Q: How does a small protein hold a surface that is greasy in the middle and polar around the edge? The target here is a DUF6922 domain-containing protein from Bacteroidota, and the binder is a nanobody. Residues are numbered straight along each chain.
Target sequence: MNELAISKKAFWDIDFTALDPERSALFIMQKVFNYGPWDDQIALLRYYGAERIKQEIVHATYLRESVISFLCTVLQLQKTDFECYSKKQSHPLPWPY
Starting binder: QVQLQESGGGLVQPGGSLRLSCAASGSTSGIFRMGWYRQAPGKQREQVATINILDLITYADSVKGRFTISRDNAKNTVYLQMNSLKPEDTAVYYCNAKWRVSPEYNGESWGQGTQVTVSS

Structure prediction before any mutation:
Amino acid sequence: MNELAISKKAFWDIDFTALDPERSALFIMQKVFNYGPWDDQIALLRYYGAERIKQEIVHATYLRESVISFLCTVLQLQKTDFECYSKKQSHPLPWPY
Amino acid sequence: QVQLQESGGGLVQPGGSLRLSCAASGSTSGIFRMGWYRQAPGKQREQVATINILDLITYADSVKGRFTISRDNAKNTVYLQMNSLKPEDTAVYYCNAKWRVSPEYNGESWGQGTQVTVSS
Repeated sequence: MNELAISKKAFWDIDFTALDPERSALFIMQKVFNYGPWDDQIALLRYYGAERIKQEIVHATYLRESVISFLCTVLQLQKTDFECYSKKQSHPLPWPY
Repeated sequence: QVQLQESGGGLVQPGGSLRLSCAASGSTSGIFRMGWYRQAPGKQREQVATINILDLITYADSVKGRFTISRDNAKNTVYLQMNSLKPEDTAVYYCNAKWRVSPEYNGESWGQGTQVTVSS
């Protein structure tokens, strides 16, 4: 209950045993919401809680569209609250290519 | 896939009460929000009440204080308790669910609706 119990599935590129849920919160959230199974996503919601996830996840460098929609629904956020969504919408290139 | 079945509609006098139920079946473990919408003849469907997986609840302003949404997690069922009903509440009431099965997309399901009629 007080421990984050998640699988290795989203963490193919690092030493899973070295992750510290307090120091690496945004990294863990970004990996699990983008790539992890549903049970791990639920475990994050229970472990961190809504307020901590809101504080961290808006700073993610990448989130799938489906993840943004999901988080907006459950955390009552707007898509424009996410840095990775706002950057994509606000910067058309000076040339179209 | 998530299937939804509403029940509990009917005819009631102004000031009366009804309780709607919506049971979810199928792949229900991924449901992250359920709620109630309504549509009166000639009008757009409108959101009435929602409850999400974190128990955050929303109500339309027109029903606050009169309607209560609740959830029974063991039964994958949401309820809408409707008190102090008014003729303006007459509509078909639809259950809605949003769910995740994979990281790539979210699904959405609608019930077939249940009629609520408030008339003297």

A: It has to satisfy both parts at once. On the target, Trp38, Ile42, Leu45, Phe70 and Val74 offer hydrophobic surface on helices, which favors greasy side chains. Around them lie Asp39, Gln41, Arg64, Ser66 and Gln76, which favor charge or hydrogen bonds. In the starting binder, Phe32, Ile53 and Leu54 pack on the greasy part, Asn52 hydrogen-bonds to the target's backbone at Thr73 and Val74, and Arg100, Pro103, Glu104 and Asn106 work along the stretch from Asn34 to Phe70. One caution: the structures and the verdicts on binding are all computed, and no experiment stands behind them.

Q: Then let me take the trials in order, each against the best design so far, the template. The first puts threonine in place of Leu56, which packs on the target's Gln76, and leucine in place of Lys98, which only grazes the target's Thr73. Would you keep this variant or drop it?

A: Keep it; binding is predicted to improve, and this becomes the template. Thr56 still packs on the target's Gln76, and Leu98 still only grazes Thr73. A smaller, more polar residue may suit Gln76 better, but the contacts hardly change, and the two mutations aren't separated.

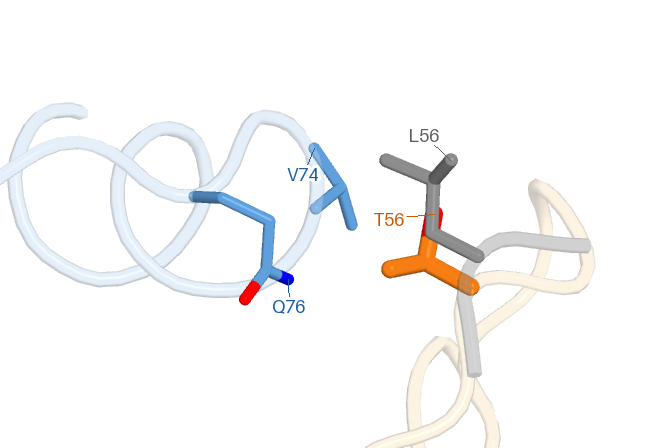
Close-up of threonine in place of Leu56, near the target's Val74 and Gln76, with the old side chain in gray, the new one in orange and the target in blue. These views use one predicted model apiece and draw its polar contacts as dashes; a bond that most other predictions lack is treated as absent in the text.

Q: Next, proline replaces Leu54, which packs on the target's Val74, and aspartate replaces Asn106, whose side chain hydrogen-bonds to the backbone of the target's Ser66. Does this pair undermine what the template already does well?

A: Yes, it undermines it: predicted binding is far worse, and the template stays. The model gives no reliable placement, so new contacts can't be read. Proline is smaller than leucine and aspartate brings a negative charge, so either could plausibly cost a contact; the trial can't say which matters more.

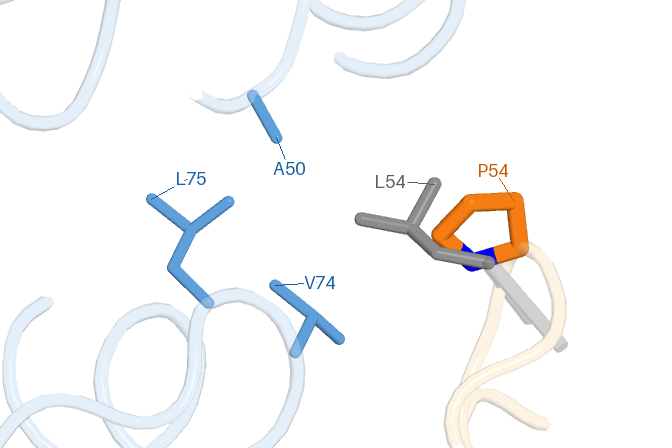
Close-up of proline in place of Leu54, laid onto the earlier design's pose, near the target's Ala50, Val74 and Leu75.

Q: The third trial puts glutamate in place of Ile53, which packs on the target's Trp38 and Val74, and asparagine in place of Tyr105, which just brushes the target's Ser66. Is the effect on binding increased, decreased or unchanged?

A: Decreased, and by a large margin in the prediction; the template is kept. Glu53 now packs on the target's Ile42 and loses Trp38 and Val74, while Asn105 brushes Ser66 much as the tyrosine did. The likely trouble is a negative charge set against greasy surface, though the second mutation can't be ruled out.

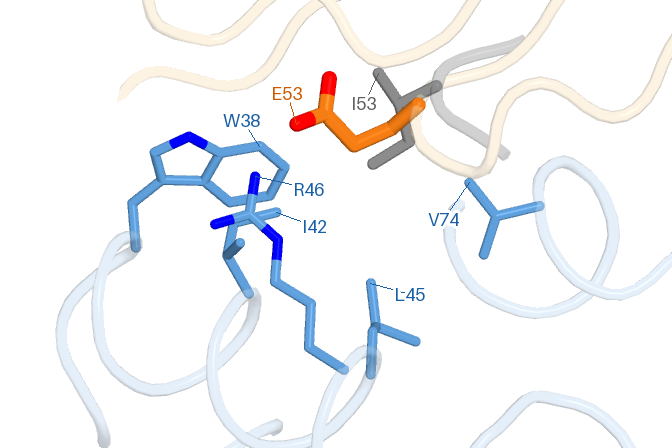
Close-up of glutamate in place of Ile53, near the target's Trp38, Ile42, Leu45, Arg46 and Val74.

Q: Now histidine replaces Phe32, which packs on the target's Phe70, Thr73 and Val74, and glutamine replaces Tyr105, still a marginal neighbor of Ser66. I would like to ask, if you don't mind, whether this is bad news for the binding.

A: Yes, it's bad news: the predicted loss is large, and the template doesn't move. His32 packs on the target's Trp38, Phe70 and Thr73 but no longer on Val74. Gln105 has no steady contact, and the binder's Asn106 loses its hold on Ser66. Histidine is more polar than phenylalanine, which probably suits this greasy spot less, but the pair is not split.

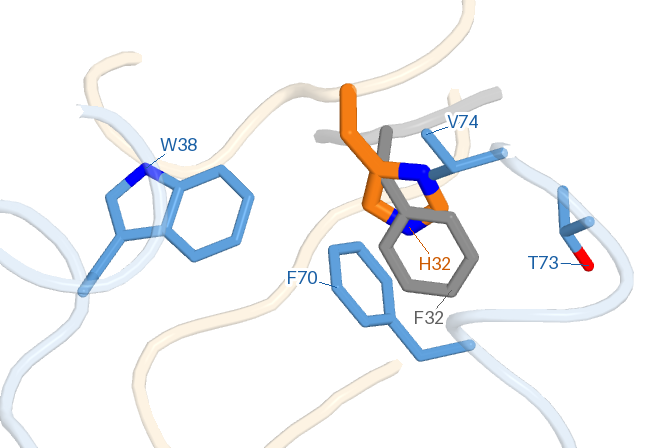
Close-up of histidine in place of Phe32, near the target's Trp38, Phe70, Thr73 and Val74.

Q: The fifth trial places proline at Gly30, which barely meets the target's Trp38, and histidine at Ile53, with its packing on Trp38 and Val74. Could you be kind and say whether the binder now attaches better than before?

A: No, it is predicted to attach far less well, and the template stands. The modelled pose is too uncertain to show what replaces the old contacts. As with glutamate, a more polar side chain at 53 likely fits the greasy surface poorly, but proline at 30 may share the blame.

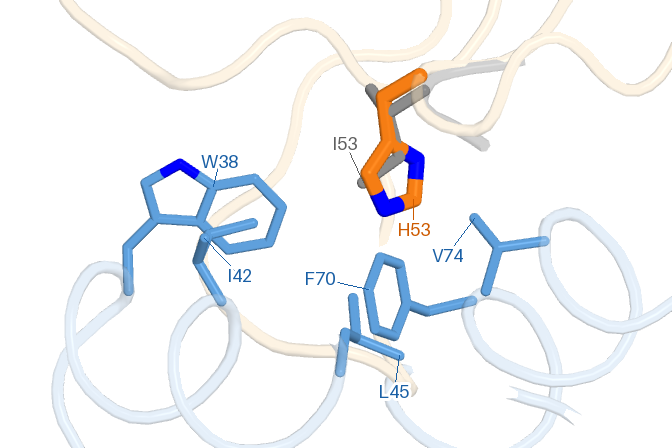
Close-up of histidine in place of Ile53, laid onto the earlier design's pose, near the target's Trp38, Ile42, Leu45, Phe70 and Val74.

Q: Here both changes stay hydrophobic: leucine in place of Phe32, which packs on the target's Phe70, Thr73 and Val74, and valine in place of Leu54, which packs on Val74. Sorry for my English, but I want to ask: is the binding to the target going down?

A: Yes, it goes down, and far down, in the prediction; the template is unchanged. No trustworthy pose emerges, so the contacts can't be compared. Leucine lacks phenylalanine's aromatic ring and valine is smaller than leucine, so lost packing is a fair inference, not divided between the two.

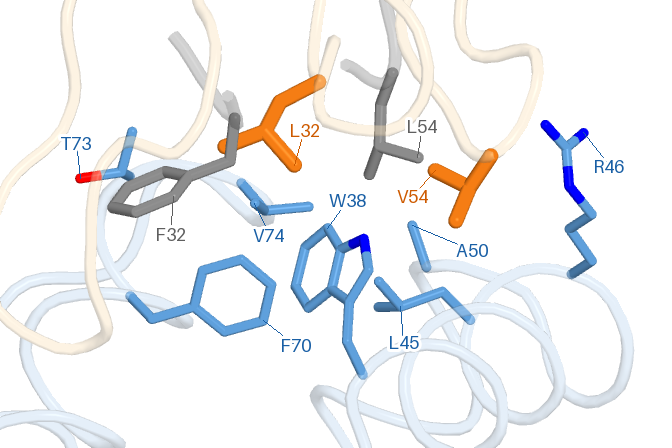
Close-up of leucine in place of Phe32 and valine in place of Leu54, near the target's Trp38, Leu45, Arg46, Ala50, Phe70, Thr73 and Val74.

Q: Trial seven puts asparagine in place of Arg33, which packs on the target's Thr73, and tryptophan in place of Asn52, whose side chain hydrogen-bonds to the backbone of the target's Thr73 and Val74. Would you keep it or drop it?

A: Drop it; binding is expected to suffer badly, and the template remains. The model can't place this variant with confidence. Tryptophan is much larger than asparagine and may not fit where a small polar side chain worked, but this trial alone doesn't clear the mutation at 33.

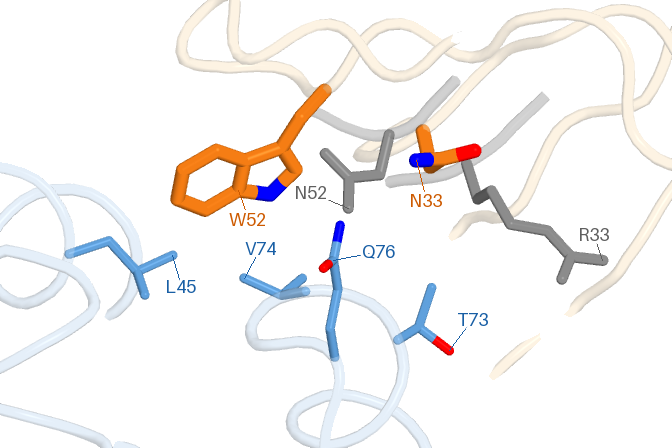
Close-up of asparagine in place of Arg33 and tryptophan in place of Asn52, near the target's Leu45, Thr73, Val74 and Gln76.

Q: Leucine comes back at Phe32, this time with arginine in place of Leu54. The old residues pack on the target's Phe70, Thr73 and Val74, and on Val74 alone, respectively. Does this undermine the template's strengths?

A: Yes, it does: the computed binding is far weaker, so the template is retained. Again there is no dependable pose to read. A positive charge in place of a greasy side chain probably sits badly near Val74, and the missing aromatic ring at 32 may add to the loss.

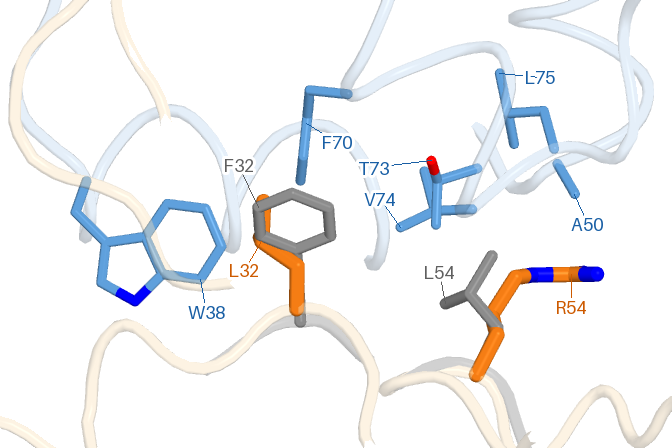
Close-up of arginine in place of Leu54 and leucine in place of Phe32, laid onto the earlier design's pose, near the target's Trp38, Ala50, Phe70, Thr73, Val74 and Leu75.

Q: The ninth trial has tyrosine in place of Leu98, which grazes the target's Thr73, and lysine in place of Asn106, whose side chain hydrogen-bonds to the backbone of Ser66 and packs on that residue. Increased, decreased or unchanged?

A: Decreased, by a wide predicted margin, and the template holds. The new contacts are not resolved. Aspartate at 106 also came with a large loss, so a neutral asparagine may be what this spot needs, though each charged version arrived with a partner mutation.

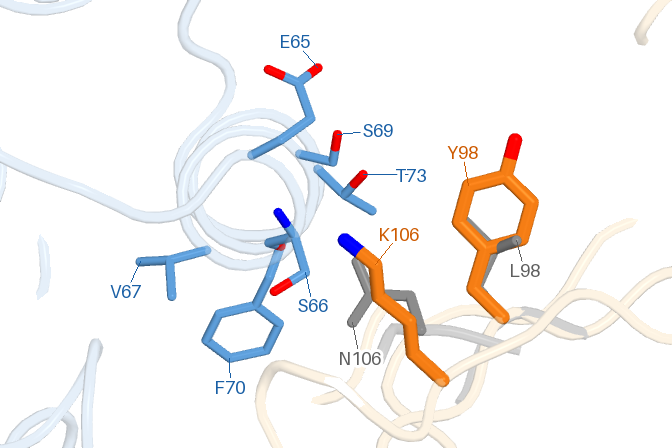
Close-up of lysine in place of Asn106 and tyrosine in place of Leu98, laid onto the earlier design's pose, near the target's Glu65, Ser66, Val67, Ser69, Phe70 and Thr73.

Q: Asparagine returns at Arg33, which packs on the target's Thr73, now with threonine in place of Gly107, which has no steady contact with the target. If you don't mind my asking, is this bad news for the binder?

A: No, it's good news: binding is predicted to be better, and this is the new template. Asn33 still packs on Thr73, and Thr107 still touches nothing steadily. The binder's Glu104 even loses its packing and salt bridge with the target's Arg64, so the contacts don't explain the gain. It does make Trp52 the stronger suspect in the earlier pair that shared this asparagine.

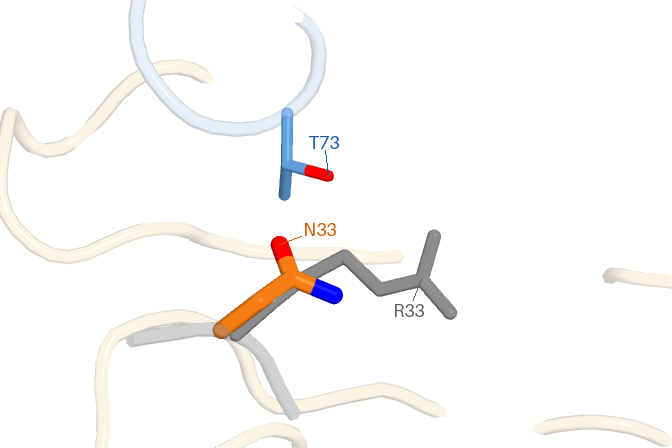
Close-up of asparagine in place of Arg33, near the target's Thr73.

Q: Next comes arginine in place of Ser29, whose backbone hydrogen-bonds to the target's Trp38, with leucine in place of Ile53, which packs on Trp38 and Val74. Could you kindly say whether the binder attaches better than before?

A: No, about as before in the prediction, so the template stays. Arg29 keeps the backbone bond and adds a salt bridge with the target's Asp39, as opposite charges allow. Leu53 packs on Trp38, Ile42, Phe70 and Val74. Why these extra contacts bring no gain is not clear from the model.

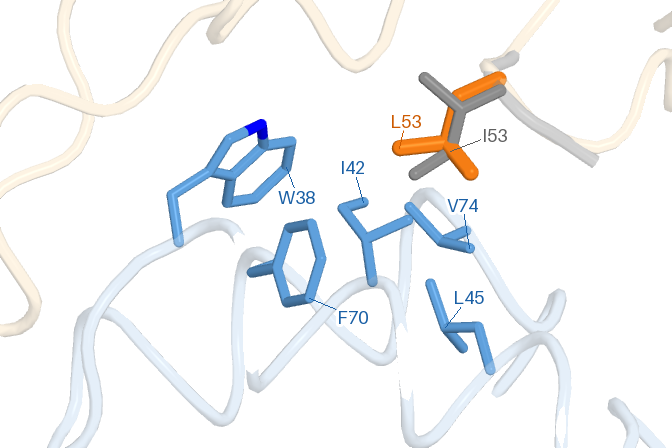
Close-up of leucine in place of Ile53, near the target's Trp38, Ile42, Leu45, Phe70 and Val74.

Q: Isoleucine now replaces Phe32, which in this template packs on the target's Trp38, Phe70, Thr73 and Val74, and valine replaces Ile53, which packs on Trp38 and Val74. Forgive my English once more: does the binding go down?

A: Yes, it goes down sharply, according to the prediction, and the template is kept. Ile32 loses Val74, and Val53 touches only the target's Ile42. The binder's Leu54, Leu98 and Glu104 gain contacts, but Ser29 loses its bond to Trp38, Asn52 its bond to Thr73, and Thr56 its packing on Gln76. Both new side chains are smaller, which probably weakens the greasy packing.

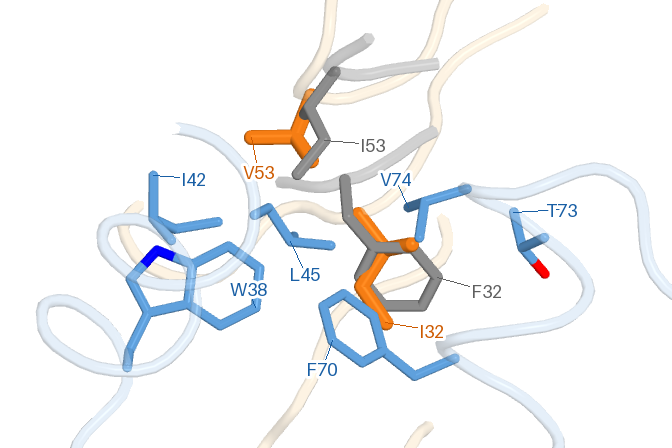
Close-up of isoleucine in place of Phe32 and valine in place of Ile53, near the target's Trp38, Ile42, Leu45, Phe70, Thr73 and Val74.

Q: Trial thirteen puts tyrosine in place of Arg100, which packs on the target's Trp38 and Phe70 and hydrogen-bonds to Gln41, and valine in place of Tyr105, which barely reaches Ser66. Keep it or drop it?

A: Drop it; binding is predicted to be worse, though not drastically, and the template stays. Tyr100 packs only on Trp38, and Val105 is as marginal as the tyrosine was. The binder's Pro103 loses Asn34 and Tyr35, while Glu104 gains a salt bridge with Arg64 but loses its backbone bond to Ser66. Losing arginine's long, charged side chain is the likelier cause.

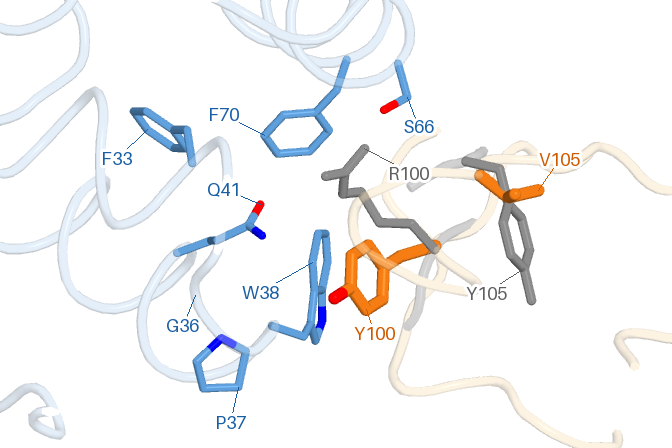
Close-up of tyrosine in place of Arg100 and valine in place of Tyr105, near the target's Phe33, Gly36, Pro37, Trp38, Gln41, Ser66 and Phe70.

Q: Phenylalanine now replaces Ile31, which just touches the target's Trp38, and glycine replaces Pro103, which packs on the target's Asn34 and Tyr35 and makes a backbone hydrogen bond to Ser66. Does this undermine the template?

A: Yes, it undermines it: predicted binding is plainly worse, and the template doesn't change. Phe31 touches Trp38 as lightly as before. Gly103 makes a backbone bond to Gln41 instead, and Arg100 gains a bond to Ser66, but Ser29 loses its bond to Trp38. Glycine has no side chain to pack with, a probable part of the loss.

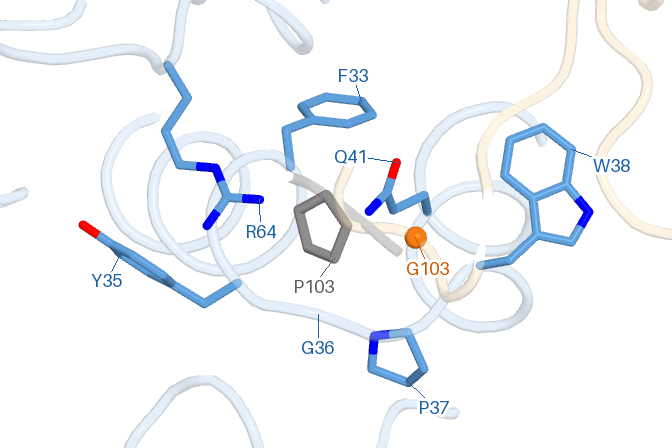
Close-up of glycine in place of Pro103, near the target's Phe33, Tyr35, Gly36, Pro37, Trp38, Gln41 and Arg64.

Q: Lysine is next at Ser29, with its backbone bond to the target's Trp38, together with asparagine in place of Thr58, which hardly reaches the target's Gln76. Increased, decreased or unchanged?

A: Unchanged, as far as the prediction can tell, so the template stays. Lys29 packs on Trp38 and forms a salt bridge with Asp39, while Asn58 hydrogen-bonds to Gln76. The old backbone bond is gone, which may offset what the new contacts add.

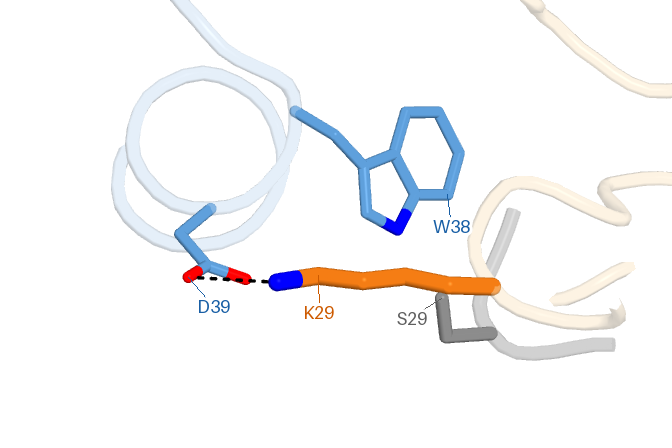
Close-up of lysine in place of Ser29, near the target's Trp38 and Asp39.

Q: And arginine again at Ser29, the residue with the backbone bond to Trp38, now with arginine in place of Trp99, which has no steady contact with the target. Is this bad news for the binding, if I may ask?

A: No, it's good news: the prediction is for better binding, and this variant becomes the template. Arg29 packs on Trp38 and pairs with Asp39, and Arg99 still makes no steady contact. The binder's Arg100 gains bonds to Ser66 and to the backbone of Phe33, plus packing on Gln41. Opposite charges at 29 and Asp39 may help, but Arg29 came without a gain beside Leu53, so the credit stays open.

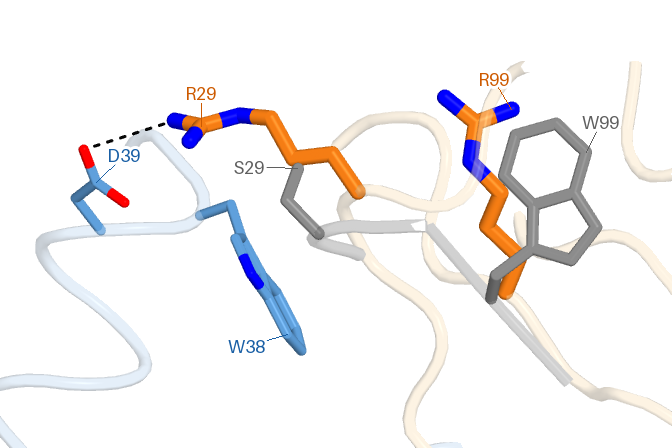
Close-up of arginine in place of Ser29 and arginine in place of Trp99, near the target's Trp38 and Asp39.

Q: So which design is the best overall?

A: That one. It combines Arg29, Asn33, Thr56, Leu98, Arg99 and Thr107, and its predicted binding is far better than the starting binder's, with a confidently modelled interface.
Final binder: QVQLQESGGGLVQPGGSLRLSCAASGSTRGIFNMGWYRQAPGKQREQVATINILDTITYADSVKGRFTISRDNAKNTVYLQMNSLKPEDTAVYYCNALRRVSPEYNTESWGQGTQVTVSS

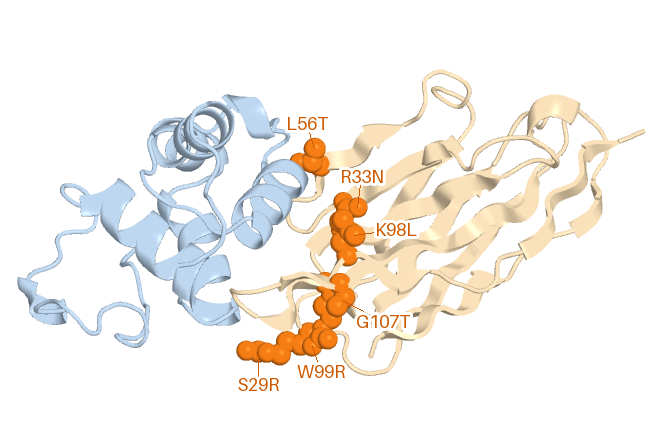
The whole final complex, with the target in pale blue, the binder in pale orange and the side chains that differ from the start as orange spheres.

Q: What does this target want from a binder, then?

A: In its greasy center, the predictions favor phenylalanine at 32, leucine at 54, and isoleucine or leucine at 53. Histidine, leucine and isoleucine at 32, proline, valine and arginine at 54, and glutamate, histidine and valine at 53 all sit in variants with large predicted losses. Every one came with a partner, so the pattern is firmer than any single case.

Beside that center, the predictions favor small, polar asparagine at 52, where its side chain reaches the target's backbone, and advise against tryptophan there. They favor neutral asparagine at 106, by Ser66, over aspartate or lysine. Arginine at 100 appears to earn its place by both packing and hydrogen bonding, and proline at 103 looks better than glycine, again with paired mutations behind each comparison.

At the edge, a positive charge at 29 can meet the target's Asp39. It is tolerated in every trial, but helps only alongside Arg99. Asparagine at 33 and threonine at 56 are compatible with improvement, though neither is proven to cause it. In short, the predictions favor keeping the center large and greasy, placing polar groups where the target can answer them, and not counting contacts alone as proof of a better binder.